# Fitting a nanobody to a charged helix on a bacterial monooxygenase

An aspartate sat on a helix of the target, a bacterial antibiotic biosynthesis monooxygenase, with a lysine next door and an arginine in a nearby loop. A nanobody covered this site, and a script tried replacements in it, each on the best design so far. All structures and outcomes here were computed, with nothing measured in a lab.

Target sequence: MKYGLQGSFIAVEGRGDKLASVLLEAAGLMQNAEGCLHYIVGQYEDDPDRIYIHEVWESKEHHDHSLNLEGVGELISMARPLIKDKPKSVSINILGGTGLD

Starting nanobody: QVQLQESGGGLVQPGGSLRLSCAASGSISSIALMGWYRQVPGKERELVATILRAGVTKFADSARGRFTISRGNAKNTVYLQMNNLKPEDTAVYYCWSEGFVGVDDKTWGQGTQVTVSS

Predicted starting complex, target first:
């Protein structure tokens, strides 16, 4: 069963585009991460300061290993001051779907 | 520090096209987003287009469908392609950038004049 993770971030007012830019750099790093199937960054149409992340991994171990990749710690440090509230994330059991192969 | 140099402005007839360039120098690896504002004398600067470092683009309503924003291969130059120009597009166009570090850190170019008249 594949491992899903959904995060939601509220940026400091007016900083949603900058936070999105940082998180898209993280998505770029994950293109080469073992076991990463999806790493999607979204921005809400009616609230540009609200940012959405959806991840799908072959396993939780693949996800946990990715946190040690070169550059990830630096990107987290750049994102932190742009986030207004503590990020919320939930783990998700991926039951299946189109585009998961 | 980042420095921005605009070019490509000029006089054009209605319906014409212009391509503006913005060359960034200095700490360009620190740039998180770039874009263009414009200013008509006596009015505040208004956003025209934004490009995020990853290439995501956004446009003001007045520009949508007529303008495109892109980045050069070297990642230090941003272009604004302006098509089907109208007299209301007459303004000084400013390149701007913002870095990753800090919360609000805008840098502005010196501006380039675009004049659309018959």

Numbering runs sequentially along each chain, without an antibody numbering scheme.

## Design 1: F100Y

The binder's Phe100, in CDR3, rested against the target's Ser21, Val22, Glu25 and Met78. Benchmarked against the starting design, F100Y ranked lower for predicted binding. Tyrosine hydrogen-bonded to Ser21 and kept Val22 and Met78, but lost Glu25. Its hydroxyl may have been awkward to accommodate on this partly greasy patch.

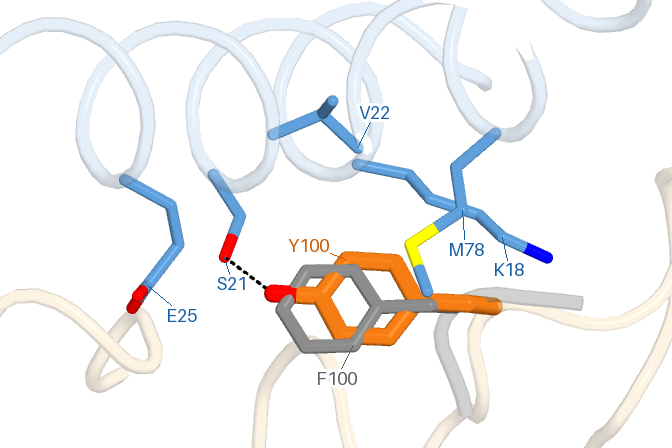
F100Y beside the target's Ser21, Val22, Glu25 and Met78, with the old side chain gray, the new one orange and target residues blue. Here and below, any dashes link polar atoms that lie close in one sampled model; some don't hold up in repeat predictions, and the text doesn't count them.

## Design 2: R53D

Arg53 in the binder's CDR2 lay along the target's Glu25 and formed a salt bridge with it. Predicted affinity after R53D stood far below that of the starting design. The complex could not be modelled reliably, but the likely cause was a short, negative side chain facing another acid.

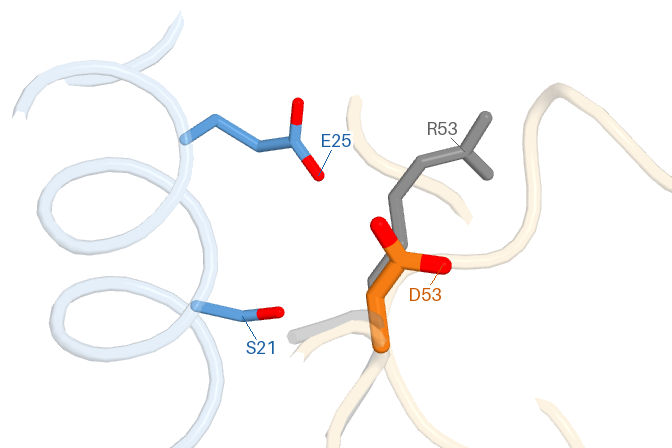
R53D with the target's Ser21 and Glu25.

## Design 3: L33E

The binder's Leu33, in CDR1, touched the target's Asp17 and Lys18. Once L33E was introduced, the predicted interaction weakened sharply, leaving no dependable pose. Glutamate might have paired with Lys18, but losing a nonpolar contact and crowding Asp17 with negative charge probably cost more.

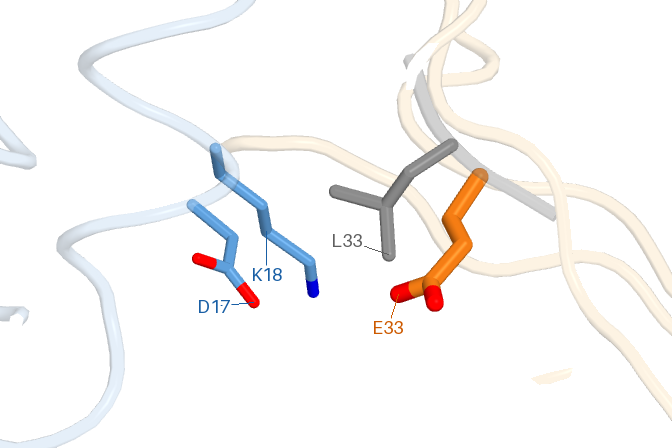
L33E with the target's Asp17 and Lys18.

## Design 4: F100L

This replacement removed the binder's aromatic ring from the target's Ser21, Val22, Glu25 and Met78. The F100L variant ranked far below the starting design for predicted binding, and its placement was uncertain. Hydrophobicity alone seemed insufficient here, perhaps because leucine lacks the ring's broad, flat face.

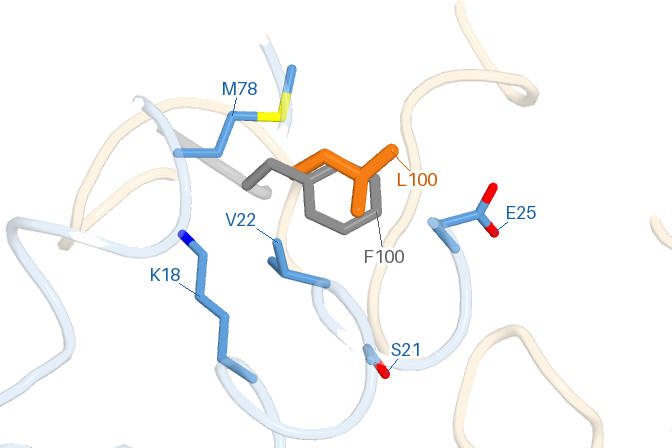
F100L among the target's Ser21, Val22, Glu25 and Met78.

## Design 5: L52I

Leu52 in the binder's CDR2 nestled against the target's Asp17, Ala20 and Ser21. Computed affinity after L52I fell far below the starting level, with no trustworthy pose to inspect. Isoleucine matches leucine in size but branches closer to the backbone, which may have spoiled a snug fit against the helix.

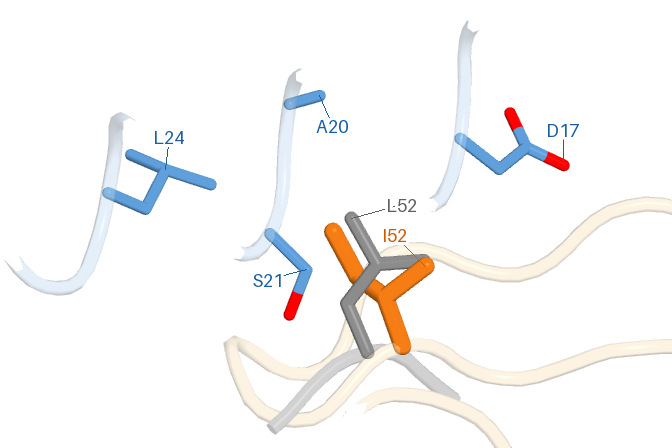
L52I with the target's Asp17, Ala20, Ser21 and Leu24.

## Design 6: F100S

Here a small, polar serine replaced the binder ring that spanned the target's Ser21, Val22, Glu25 and Met78. With F100S in place, the modelled interaction weakened greatly and no clear binding arrangement emerged. Serine presumably left Val22 and Met78 uncovered.

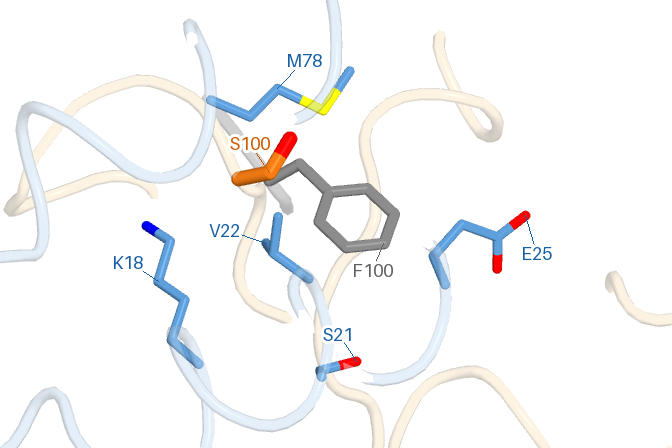
F100S near the target's Ser21, Val22, Glu25 and Met78.

## Design 7: L33Y

The binder's Leu33, which contacted the target's Asp17 and Lys18, became tyrosine. Against the starting design, L33Y ranked far lower for predicted binding and gave no reliable pose. Together with the glutamate result, this suggested a spot suited to a compact, nonpolar side chain.

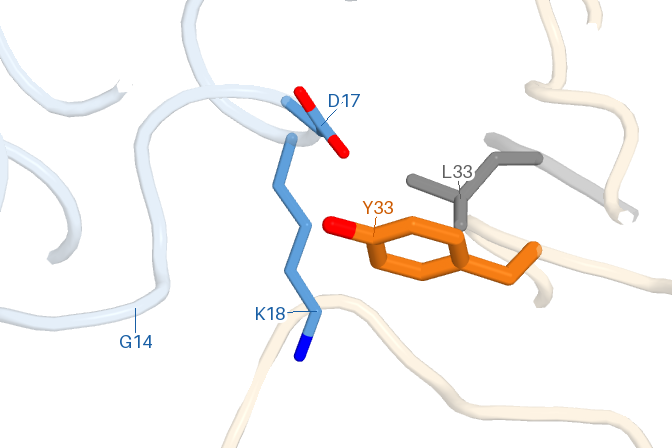
L33Y with the target's Gly14, Asp17 and Lys18.

## Design 8: G102K

Gly102 in the binder's CDR3 made a backbone hydrogen bond to the target's Lys18. Predicted affinity after G102K stood about level with that of the starting design, so the replacement was not kept. The bond survived, plausibly because it needed no side chain. The binder also gained a backbone bond from Val103 to Lys18 and a salt bridge from Asp104 to the target's Arg15, without an evident net benefit.

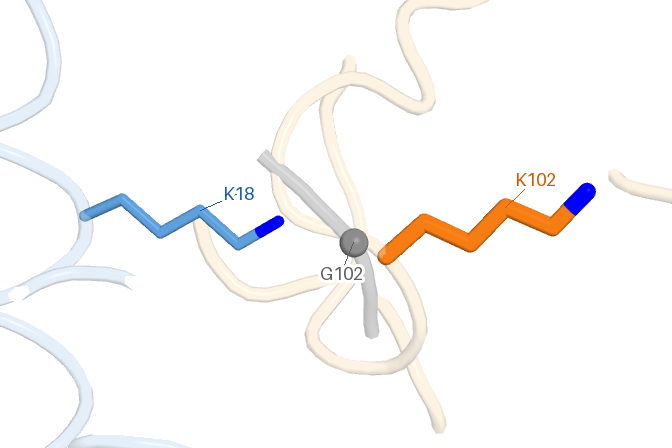
G102K beside the target's Lys18.

## Design 9: L52M

The binder's Leu52, set against the target's Asp17, Ala20 and Ser21, became methionine. Once L52M was introduced, the predicted interaction strengthened, making this the best design so far. Methionine touched the same residues, so the contacts did not explain the gain. Its flexible, unbranched chain may have followed the helix better than leucine or isoleucine.

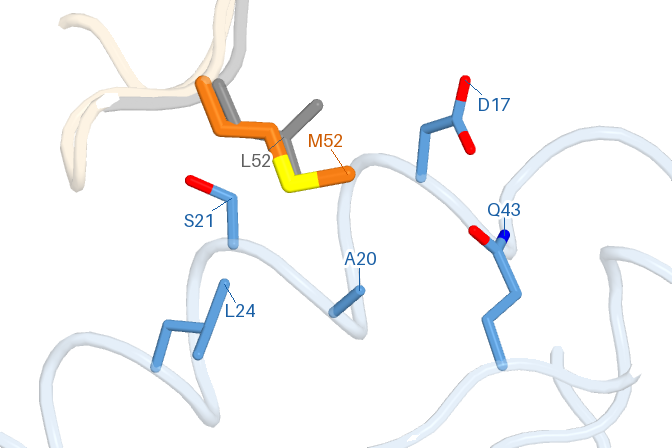
L52M with the target's Asp17, Ala20, Ser21, Leu24 and Gln43.

## Design 10: V103W

In the L52M design, the binder's Val103 in CDR3 touched the target's Arg15 and Pro81 and bonded to Arg15 through its backbone. Benchmarked against that design, V103W ranked lower for predicted binding. Tryptophan still touched Arg15 but lost the hydrogen bond and Pro81, suggesting that its bulk displaced the loop.

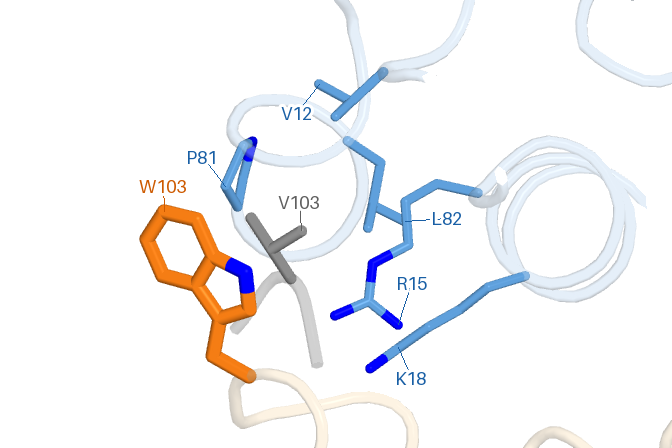
V103W with the target's Val12, Arg15, Lys18, Pro81 and Leu82.

## Design 11: F100Y

Tyrosine was tried again, now alongside Met52, where the binder's Phe100 touched the target's Val22, Glu25 and Met78. Expected affinity after F100Y stood below that of the best design so far. The ring met Ser21, Val22 and Met78 but again lost Glu25, this time with no hydrogen bond. The hydroxyl appeared unhelpful in both backgrounds.

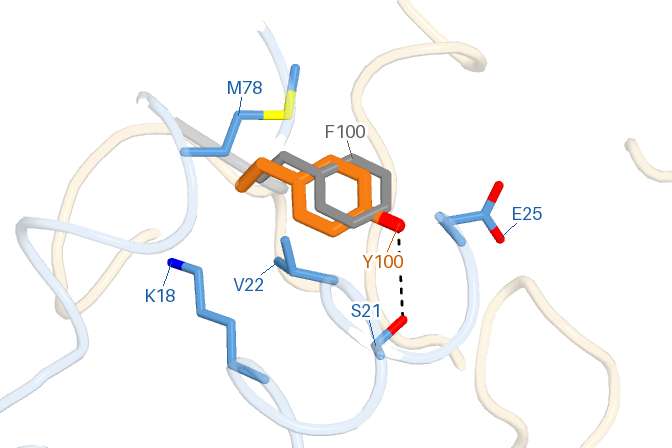
F100Y with the target's Lys18, Ser21, Val22, Glu25 and Met78.

## Design 12: E98Y

Glu98 in the binder's CDR3 formed salt bridges with the target's Arg15 and Lys18 and leaned against the latter. With E98Y, the computed interaction weakened drastically and the pose became uncertain. A bulky, neutral ring probably could not stand in for an acid between these positive charges.

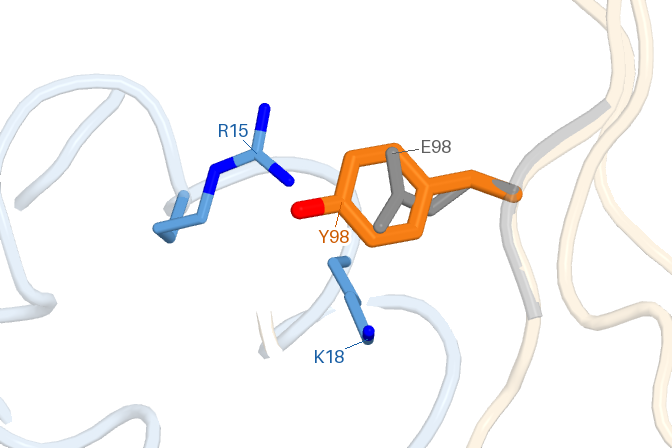
E98Y laid onto the earlier design's pose, with the target's Arg15 and Lys18.

## Design 13: K58R

Lys58 in the binder's CDR2 touched the target's Asp17, formed a salt bridge with it and hydrogen-bonded to Gln43. The K58R variant ranked higher for predicted binding than the L52M design and became the best design so far. Arginine kept its hold on Asp17 and traded the Gln43 bond for contact with the target's Pro48. Its longer reach and flat tip likely added surface while preserving the charge.

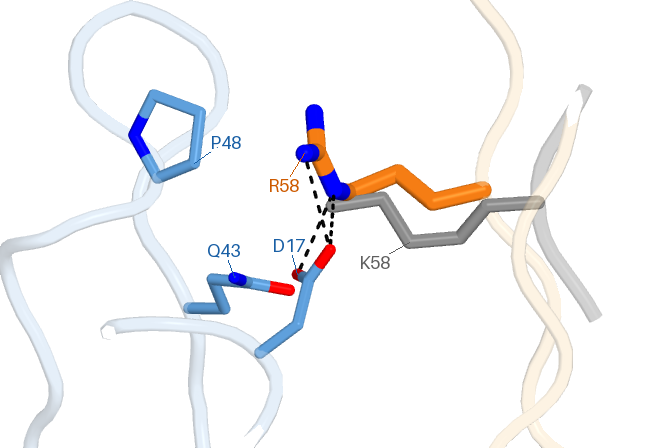
K58R with the target's Asp17, Gln43 and Pro48.

## Design 14: F100W

With Met52 and Arg58 in place, tryptophan replaced the binder's Phe100 against the target's Val22, Glu25 and Met78. Predicted affinity after F100W stood below that of the best design so far. The larger ring kept those contacts and added Ser21, and the binder's Thr50 gained a hydrogen bond to the target's Asp17. However, the binder's Arg53 lost its salt bridge to Glu25, so the extra bulk may have disturbed a valuable pairing.

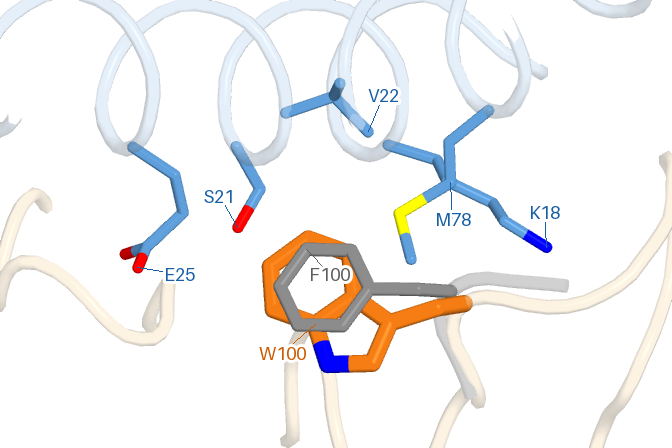
F100W among the target's Ser21, Val22, Glu25 and Met78.

## Design 15: V101T

Val101 in the binder's CDR3 only grazed the target's Lys18. Once V101T was introduced, the predicted interaction persisted essentially unaltered, and valine stayed. Threonine made a backbone hydrogen bond to Lys18, but this similarly shaped side chain probably lay too far from the target to matter.

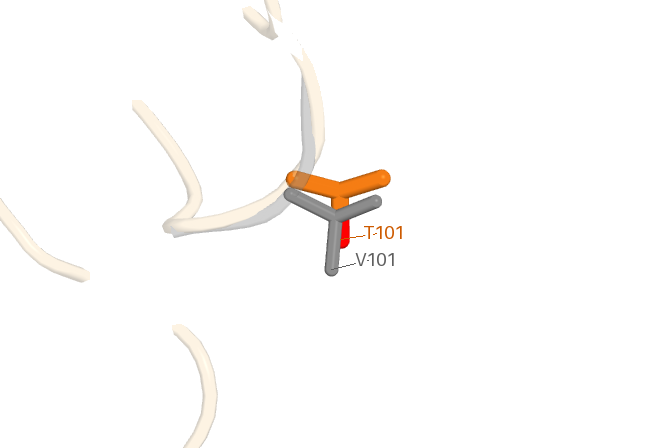
V101T, with no target residue close enough to be drawn.

## Design 16: M52Y

The binder's Met52 lay against the target's Asp17, Ala20 and Ser21. Compared with the best design so far, M52Y ranked far lower for predicted binding. Tyrosine kept those contacts, reached Leu24 and hydrogen-bonded to Asp17. Meanwhile the binder's Arg58 lost its close fit against Asp17 and Pro48, though it gained a bond to the target's Gln43. The rigid ring may have crowded its neighbor out of position.

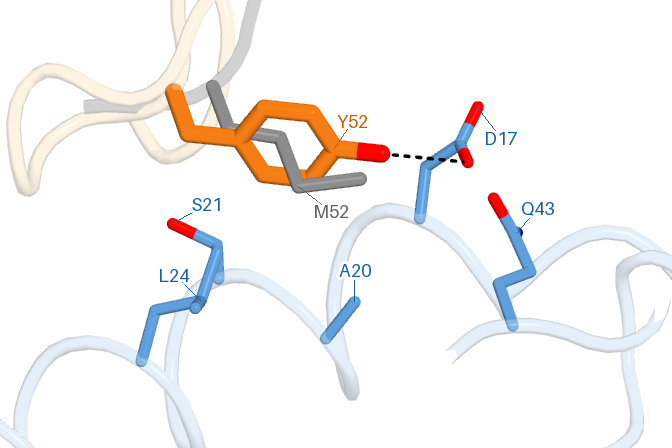
M52Y with the target's Asp17, Ala20, Ser21, Leu24 and Gln43.

## Design 17: T50L

Thr50 in the binder's CDR2 made only glancing contact with the target's Asp17. Modelled affinity after T50L stood above that of the best design so far, and the replacement was kept. Leucine settled against Asp17, and the binder's Val101 gained a backbone hydrogen bond to the target's Lys18. The longer side chain probably filled a gap, since even a charged residue offers carbon atoms for nonpolar contact.

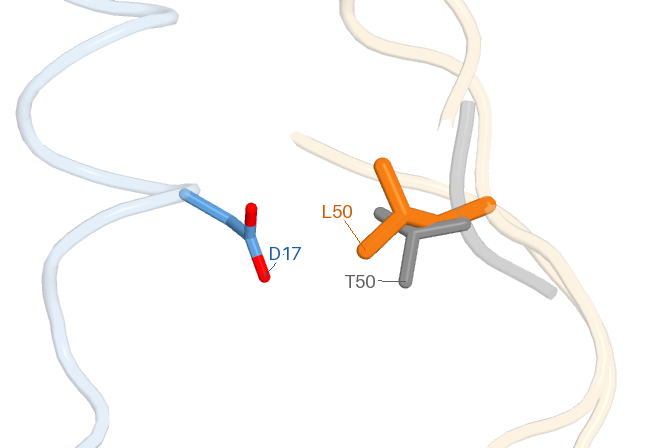
T50L beside the target's Asp17.

## The final design

The best design overall carried T50L + L52M + K58R, all in CDR2 and all contacting the target's Asp17. It ranked far above the start for predicted binding, with a confidently modelled interface.

Final nanobody: QVQLQESGGGLVQPGGSLRLSCAASGSISSIALMGWYRQVPGKERELVALIMRAGVTRFADSARGRFTISRGNAKNTVYLQMNNLKPEDTAVYYCWSEGFVGVDDKTWGQGTQVTVSS

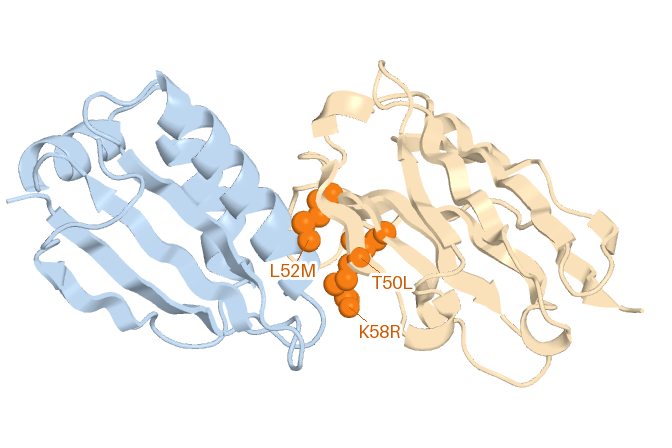
The final complex, with the target pale blue, the binder pale orange and the side chains that differ from the start as orange spheres.

## What this target wants

The predictions favored a close fit around the target's Asp17: leucine at binder positions 33 and 50, flexible methionine at 52 and a salt-bridging arginine at 58. They also favored opposite charges on either side, with the binder's Glu98 facing Arg15 and Lys18 and its Arg53 facing Glu25.

In CDR3, phenylalanine at 100 suited the target's Val22 and Met78 better than any alternative tried, and compact valine at 103 suited Arg15 and Pro81. Positions 101 and 102 engaged Lys18 through the backbone and each tolerated the replacement tested.

The predictions argued against acids at binder positions 33 and 53, isoleucine at 52, tyrosine at 33, 52 or 98, tryptophan at 103, and smaller, larger or more polar side chains at 100. Extra contacts were a poor guide on their own, especially when they came at the expense of a neighbor's fit.